# Side-chain swaps in a nanobody against a major vault protein shoulder domain

The target, a major vault protein shoulder domain-containing protein from Amphimedon queenslandica: MLGPDFISDHITVETSDHARLKIAVSMNNEFRIERGNPESEAMLFSVPDFIGFACREVASKVRGKVASIPFEQFHKHSADIITAAVFGKNADGEVNKEVIFTANNLVITNIDIQSIEPIDHHMRDSLSKSVQMAIEISTK

The starting nanobody: QVQLQESGGGLVQPGGSLRLSCAASGDISSLSALGWYRQSPGKQRELVATIINGIIIYHVYSVKGRFTISRENAKNAWYLQMNSLKPEDTGVYYCHAYRNPRDQSWGQGTQVTVSS

The modelled site combines a target strand, running through Asp5 to Asp9, with a helical patch from Val47 to Cys55. The nanobody's CDR2 pairs with the strand, assisted by nearby framework residues, while CDR1, CDR2 and CDR3 all touch the helical patch. Residues are numbered sequentially along each chain, and every swap is in the nanobody. All structures and outcomes here are computed, and none is measured.

## 1. What does isoleucine 57 to leucine do?

The variant ranks far lower than the starting design. Ile57, in CDR2, makes a backbone hydrogen bond with the target's Ser8, but with leucine no reliable pose emerges. Leucine has the same backbone groups, so that contact does not explain the drop.

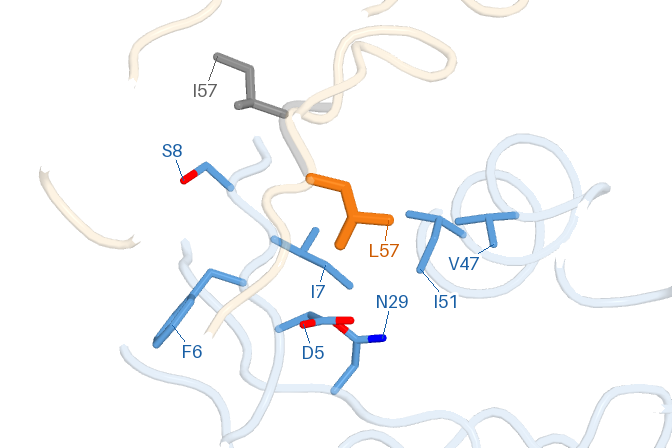
Isoleucine 57 to leucine, overlaid on the earlier pose near the target's Ile7 and Ser8, with the old side chain gray, the new one orange and target residues blue. Dashes in these pictures mark polar contacts in a single prediction; only those that persist from model to model count as bonds in the text.

## 2. How does isoleucine 56 to glutamate fare?

The predicted effect is strongly negative. Ile56, also in CDR2, rests against the target's Asp9 and Cys55, whereas the glutamate variant cannot be placed with confidence. Losing hydrophobic packing and bringing a negative charge near Asp9 may both contribute.

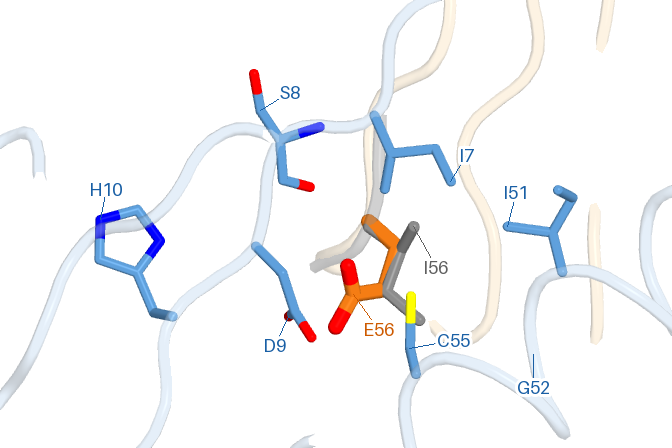
Isoleucine 56 to glutamate, overlaid on the earlier pose near the target's Asp9 and Cys55.

## 3. What comes of tyrosine 58 to valine?

Predicted affinity is about the same, and the starting design stays. Tyr58, in CDR2, hydrogen-bonds to the target's Asp5 and lies against Asp5, Ile7, Val47 and Ile51. The variant adopts a different pose, with Val58 meeting the target's Pro118, Arg124 and Leu127, so the tie does not show that valine suits the original site.

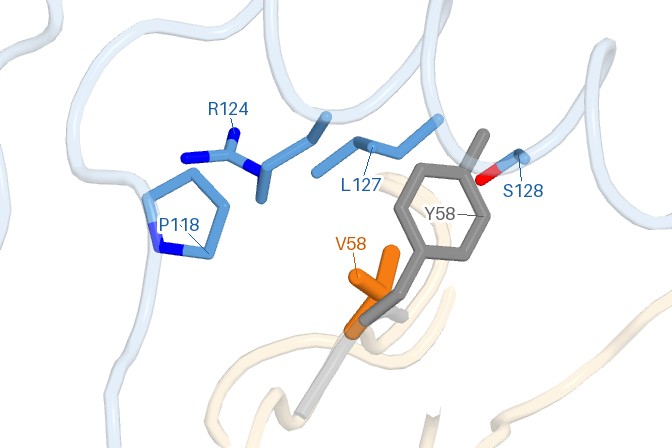
Tyrosine 58 to valine, with the old binder overlaid on the new pose near the target's Pro118, Arg124 and Leu127.

## 4. What about isoleucine 56 to arginine?

The calculation heavily disfavors it. Isoleucine's packing against the target's Asp9 and Cys55 gives way to an uncertain pose. With both charges faring badly here, the position probably needs nonpolar packing more than a partner for Asp9.

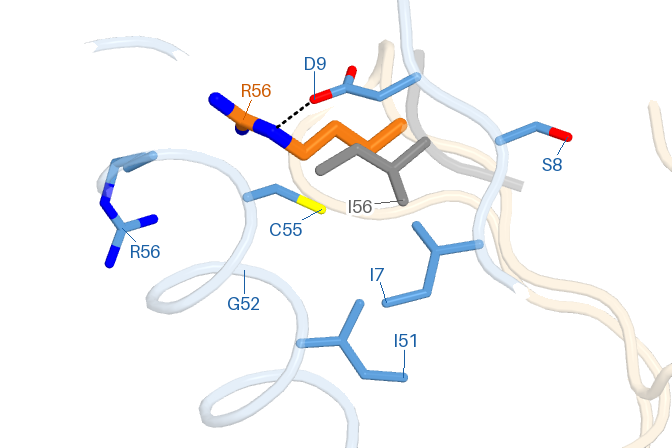
Isoleucine 56 to arginine, near the target's Asp9, Cys55 and Arg56.

## 5. Where does tyrosine 58 to arginine lead?

This variant is expected to be a much weaker binder. Arg58 forms a salt bridge with the target's Asp5, hydrogen-bonds to its Met1 backbone and still touches Ile7 and Ile51, but no longer Val47. Framework residues Leu47, Val60 and Tyr61 lose the target's Val47, Asp5 and Pro4, respectively. The salt bridge apparently cannot replace the ring's broad packing.

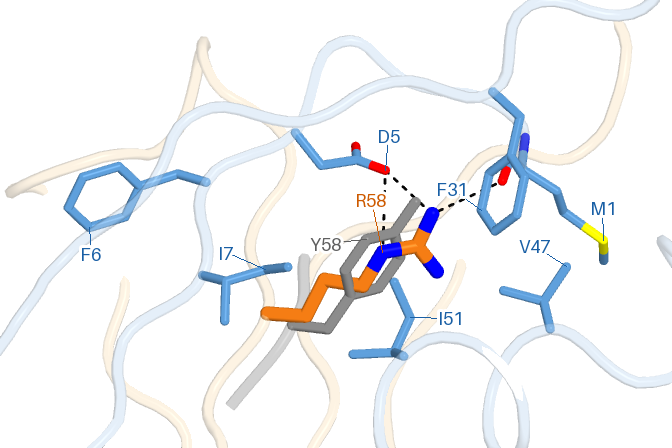
Tyrosine 58 to arginine, near the target's Met1, Asp5, Ile7 and Ile51.

## 6. What follows from isoleucine 55 to arginine?

Predicted affinity is higher, and this becomes the best design so far. Ile55, in CDR2, only grazes the target's Ser8, Asp9 and His10. Arg55 lies against Asp9 and forms a salt bridge with it, which likely adds attraction where there is little packing to lose.

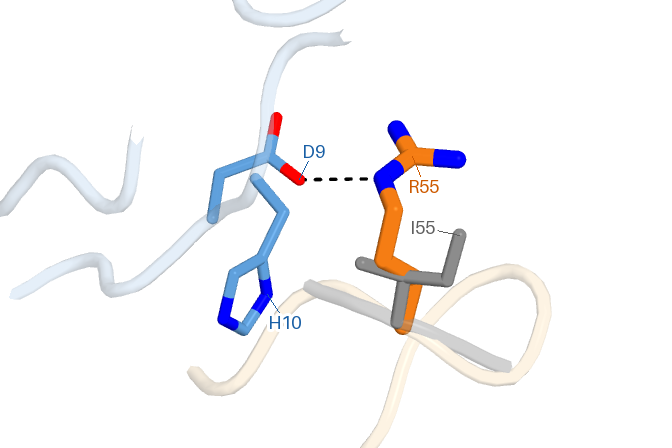
Isoleucine 55 to arginine, near the target's Asp9 and His10.

## 7. With Arg55 in place, what does isoleucine 57 to leucine do?

It ranks higher and is carried forward alongside Arg55. Leu57 keeps the backbone hydrogen bond to the target's Ser8 and adds packing against it, while the nanobody's Tyr58 gains a hydrogen bond and packing with the target's Asn29. The contrast with variant 1 suggests that Arg55 steadies the loop enough for leucine to help.

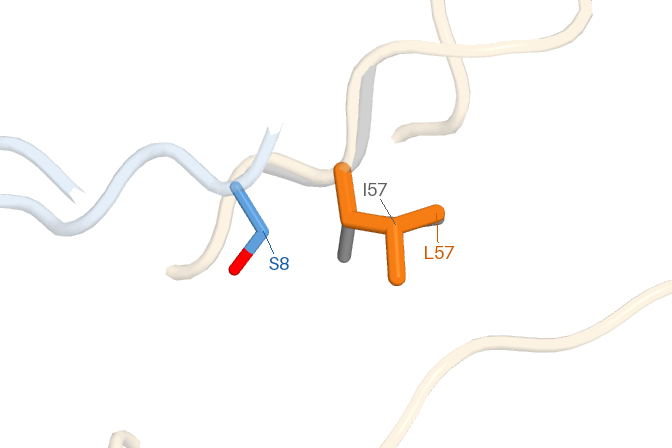
Isoleucine 57 to leucine, beside the target's Ser8.

## 8. How does isoleucine 56 to valine compare?

It ranks far below the best design so far, and no dependable pose is found. Valine is nonpolar and branched like isoleucine but has one carbon fewer, perhaps leaving it too short to pack against the target's Asp9 and Cys55.

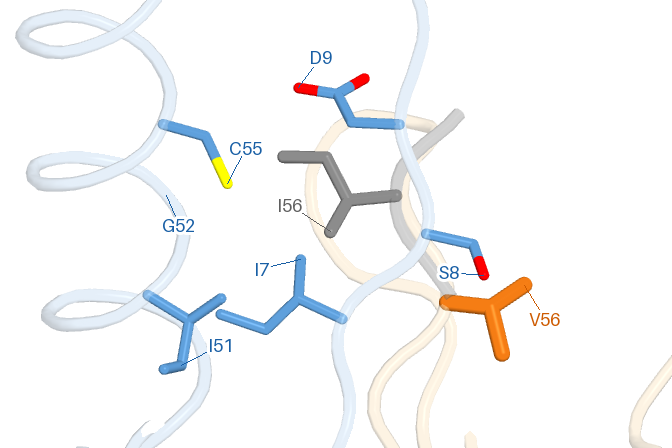
Isoleucine 56 to valine, overlaid on the earlier pose near the target's Asp9 and Cys55.

## 9. What happens with tyrosine 98 to phenylalanine?

Predicted affinity is much lower. Tyr98, in CDR3, rests on the target's Asp49 and hydrogen-bonds to it, but phenylalanine leaves the pose in doubt. The swap removes only the hydroxyl, which points to the hydrogen bond as important.

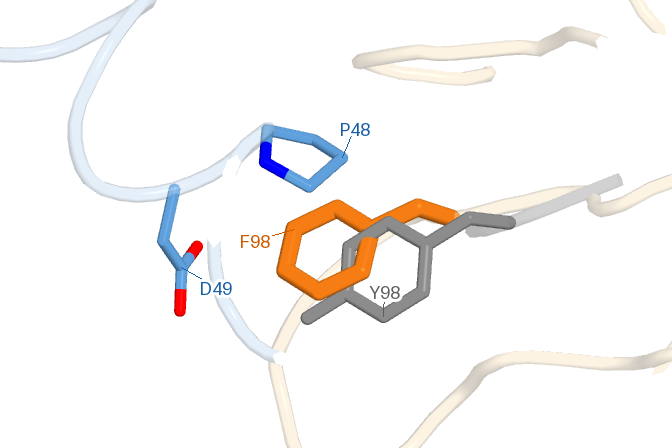
Tyrosine 98 to phenylalanine, near the target's Pro48 and Asp49.

## 10. What is the effect of isoleucine 52 to leucine?

The variant is strongly disfavored by the calculation. Leu52, in CDR2, touches the target's Pro48 and Ile51 just as isoleucine does, yet the pose shifts. The nanobody's Tyr58 loses the target's Asn29, and its Tyr61 loses the target's Gly3. Different branching may seat the loop less well on the helix.

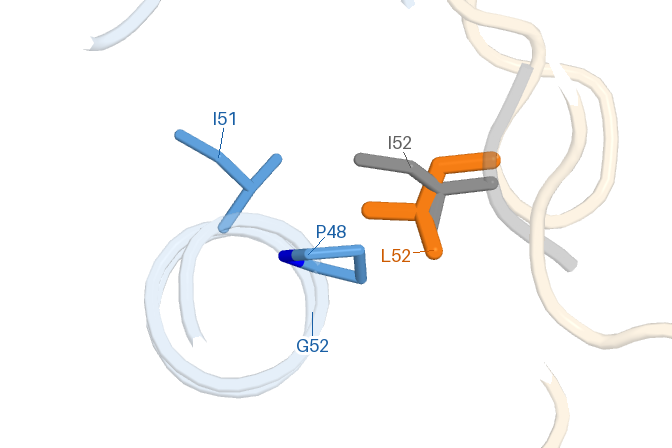
Isoleucine 52 to leucine, near the target's Pro48, Ile51 and Gly52.

## 11. How does isoleucine 56 to tyrosine turn out?

A far weaker binder is expected. No convincing pose replaces the one in which isoleucine meets the target's Asp9 and Cys55. The ring may be too bulky, and the swaps here together suggest a space closely matched to isoleucine.

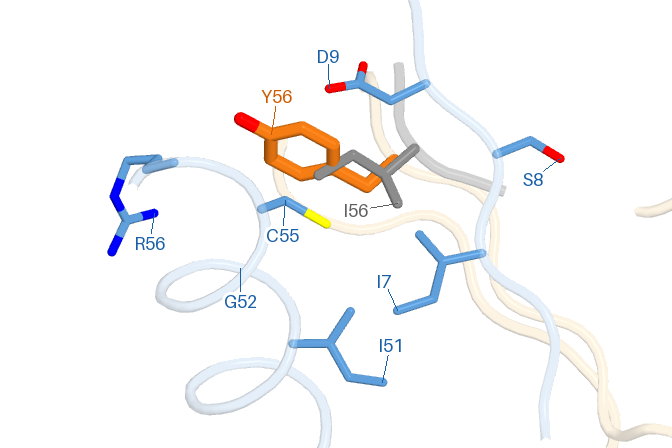
Isoleucine 56 to tyrosine, near the target's Asp9, Gly52 and Cys55.

## 12. What does histidine 59 to phenylalanine bring?

The predicted effect is negative. Phe59, in CDR2, keeps histidine's backbone hydrogen bond to the target's Phe6 and adds packing there, while the nanobody's Tyr61 gains a backbone bond to the target's Pro4. However, Arg55 loses its packing on the target's His10, and Tyr58 parts from the target's Asn29. The losses seem to outweigh the gains.

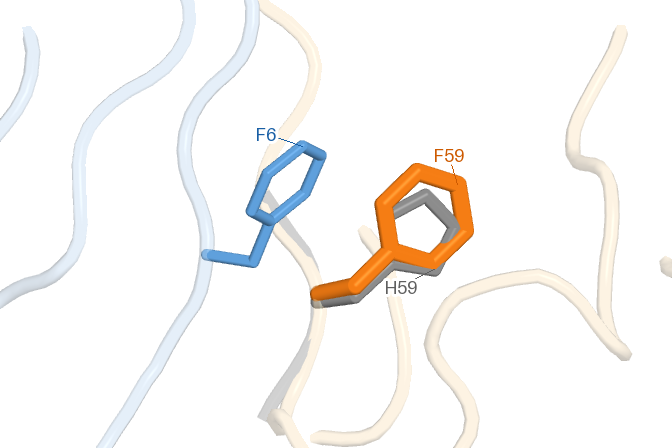
Histidine 59 to phenylalanine, beside the target's Phe6.

## 13. What results from arginine 55 to alanine?

The variant ranks much lower. Arginine's salt bridge to the target's Asp9 and its packing on Asp9 and His10 disappear, leaving alanine just brushing Ser8. The nanobody's Tyr58 also loses the target's Asn29. Like variant 6, this suggests that a long, positive side chain suits the position.

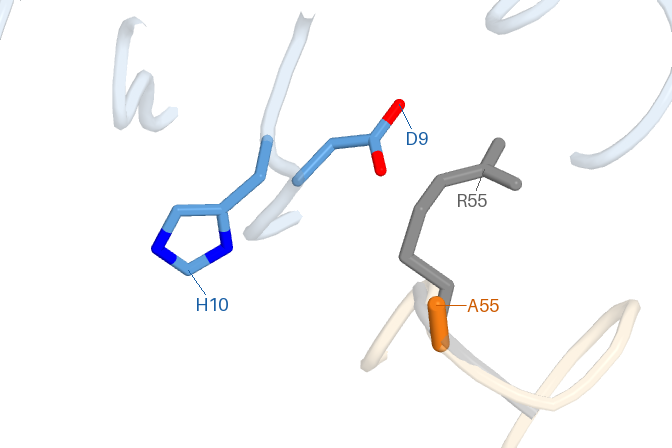
Arginine 55 to alanine, near the target's Asp9 and His10.

## 14. With Arg55 and Leu57 present, how does tyrosine 58 to valine fare?

Predicted affinity is lower. Val58 still touches the target's Asp5, Ile7 and Ile51, but lacks tyrosine's hydrogen bonds to Asp5 and Asn29 and its packing on Asn29 and Val47. The nanobody's Leu47, Val60 and Tyr61 lose the target's Val47, Asp5 and Gly3, respectively. At this site, valine appears too small to span strand and helix fully.

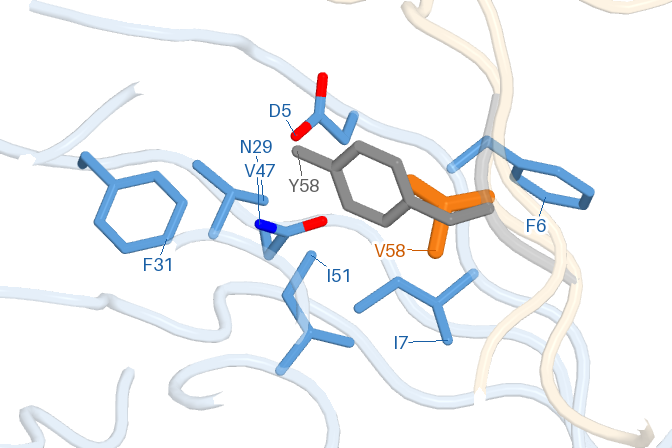
Tyrosine 58 to valine, near the target's Asp5, Ile7, Asn29, Val47 and Ile51.

## 15. What does tyrosine 98 to serine do?

The calculation disfavors it by a wide margin and settles on no trustworthy pose. Serine has a hydroxyl but is probably too short to reproduce tyrosine's hydrogen bond and packing with the target's Asp49. Taken with variant 9, this implies that both ring and hydroxyl matter.

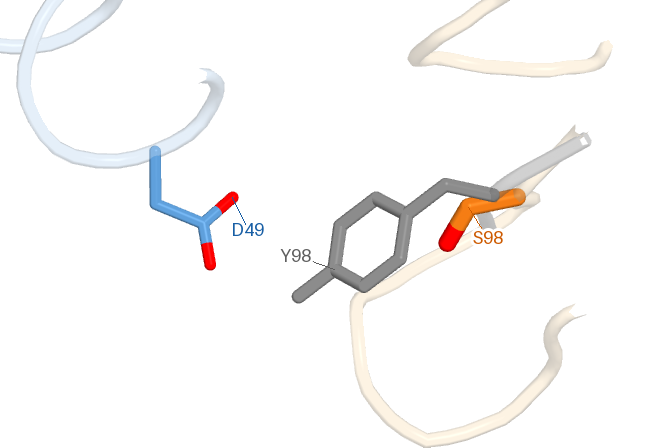
Tyrosine 98 to serine, overlaid on the earlier pose near the target's Asp49.

## What does this target want from a binder?

The best design overall is variant 7, which combines isoleucine 55 to arginine with isoleucine 57 to leucine. It ranks far above the start, and its predicted interface is confident.

Its sequence: QVQLQESGGGLVQPGGSLRLSCAASGDISSLSALGWYRQSPGKQRELVATIINGRILYHVYSVKGRFTISRENAKNAWYLQMNSLKPEDTGVYYCHAYRNPRDQSWGQGTQVTVSS

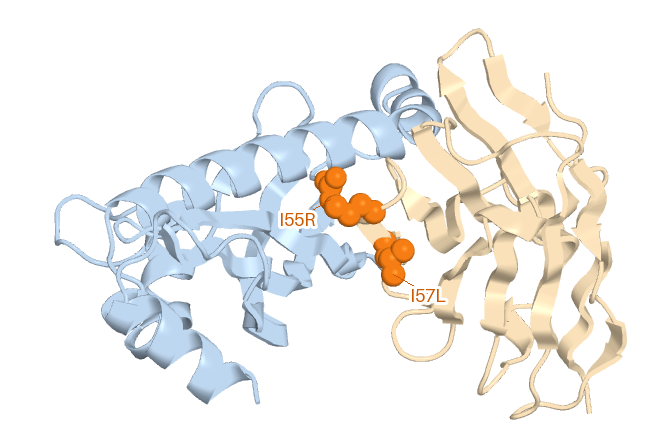
The final complex, with the target pale blue, the nanobody pale orange and the changed side chains, Arg55 and Leu57, as orange spheres.

The predictions favor a CDR2 whose backbone pairs, at positions 57 and 59, with the target's Ser8 and Phe6. Along that loop they favor arginine at 55 for the target's Asp9, leucine at 57 once that arginine is present, and histidine over phenylalanine at 59. Isoleucine is preferred at 52, against the target's Pro48 and Ile51, and at 56, against its Asp9 and Cys55.

Tyrosines supply both packing and hydrogen bonds, with Tyr58 linking the target's Asp5 and Asn29 to its helical patch and Tyr98 engaging its Asp49. The nanobody's Tyr61 covers the target's N-terminal residues, though no swap tests it.

The calculations argue against replacing Tyr58 or Tyr98, shortening Arg55, or putting a charged, smaller or bulkier residue at 56. Even isoleucine and leucine are not interchangeable here, and a new contact may not pay when established ones are lost with it.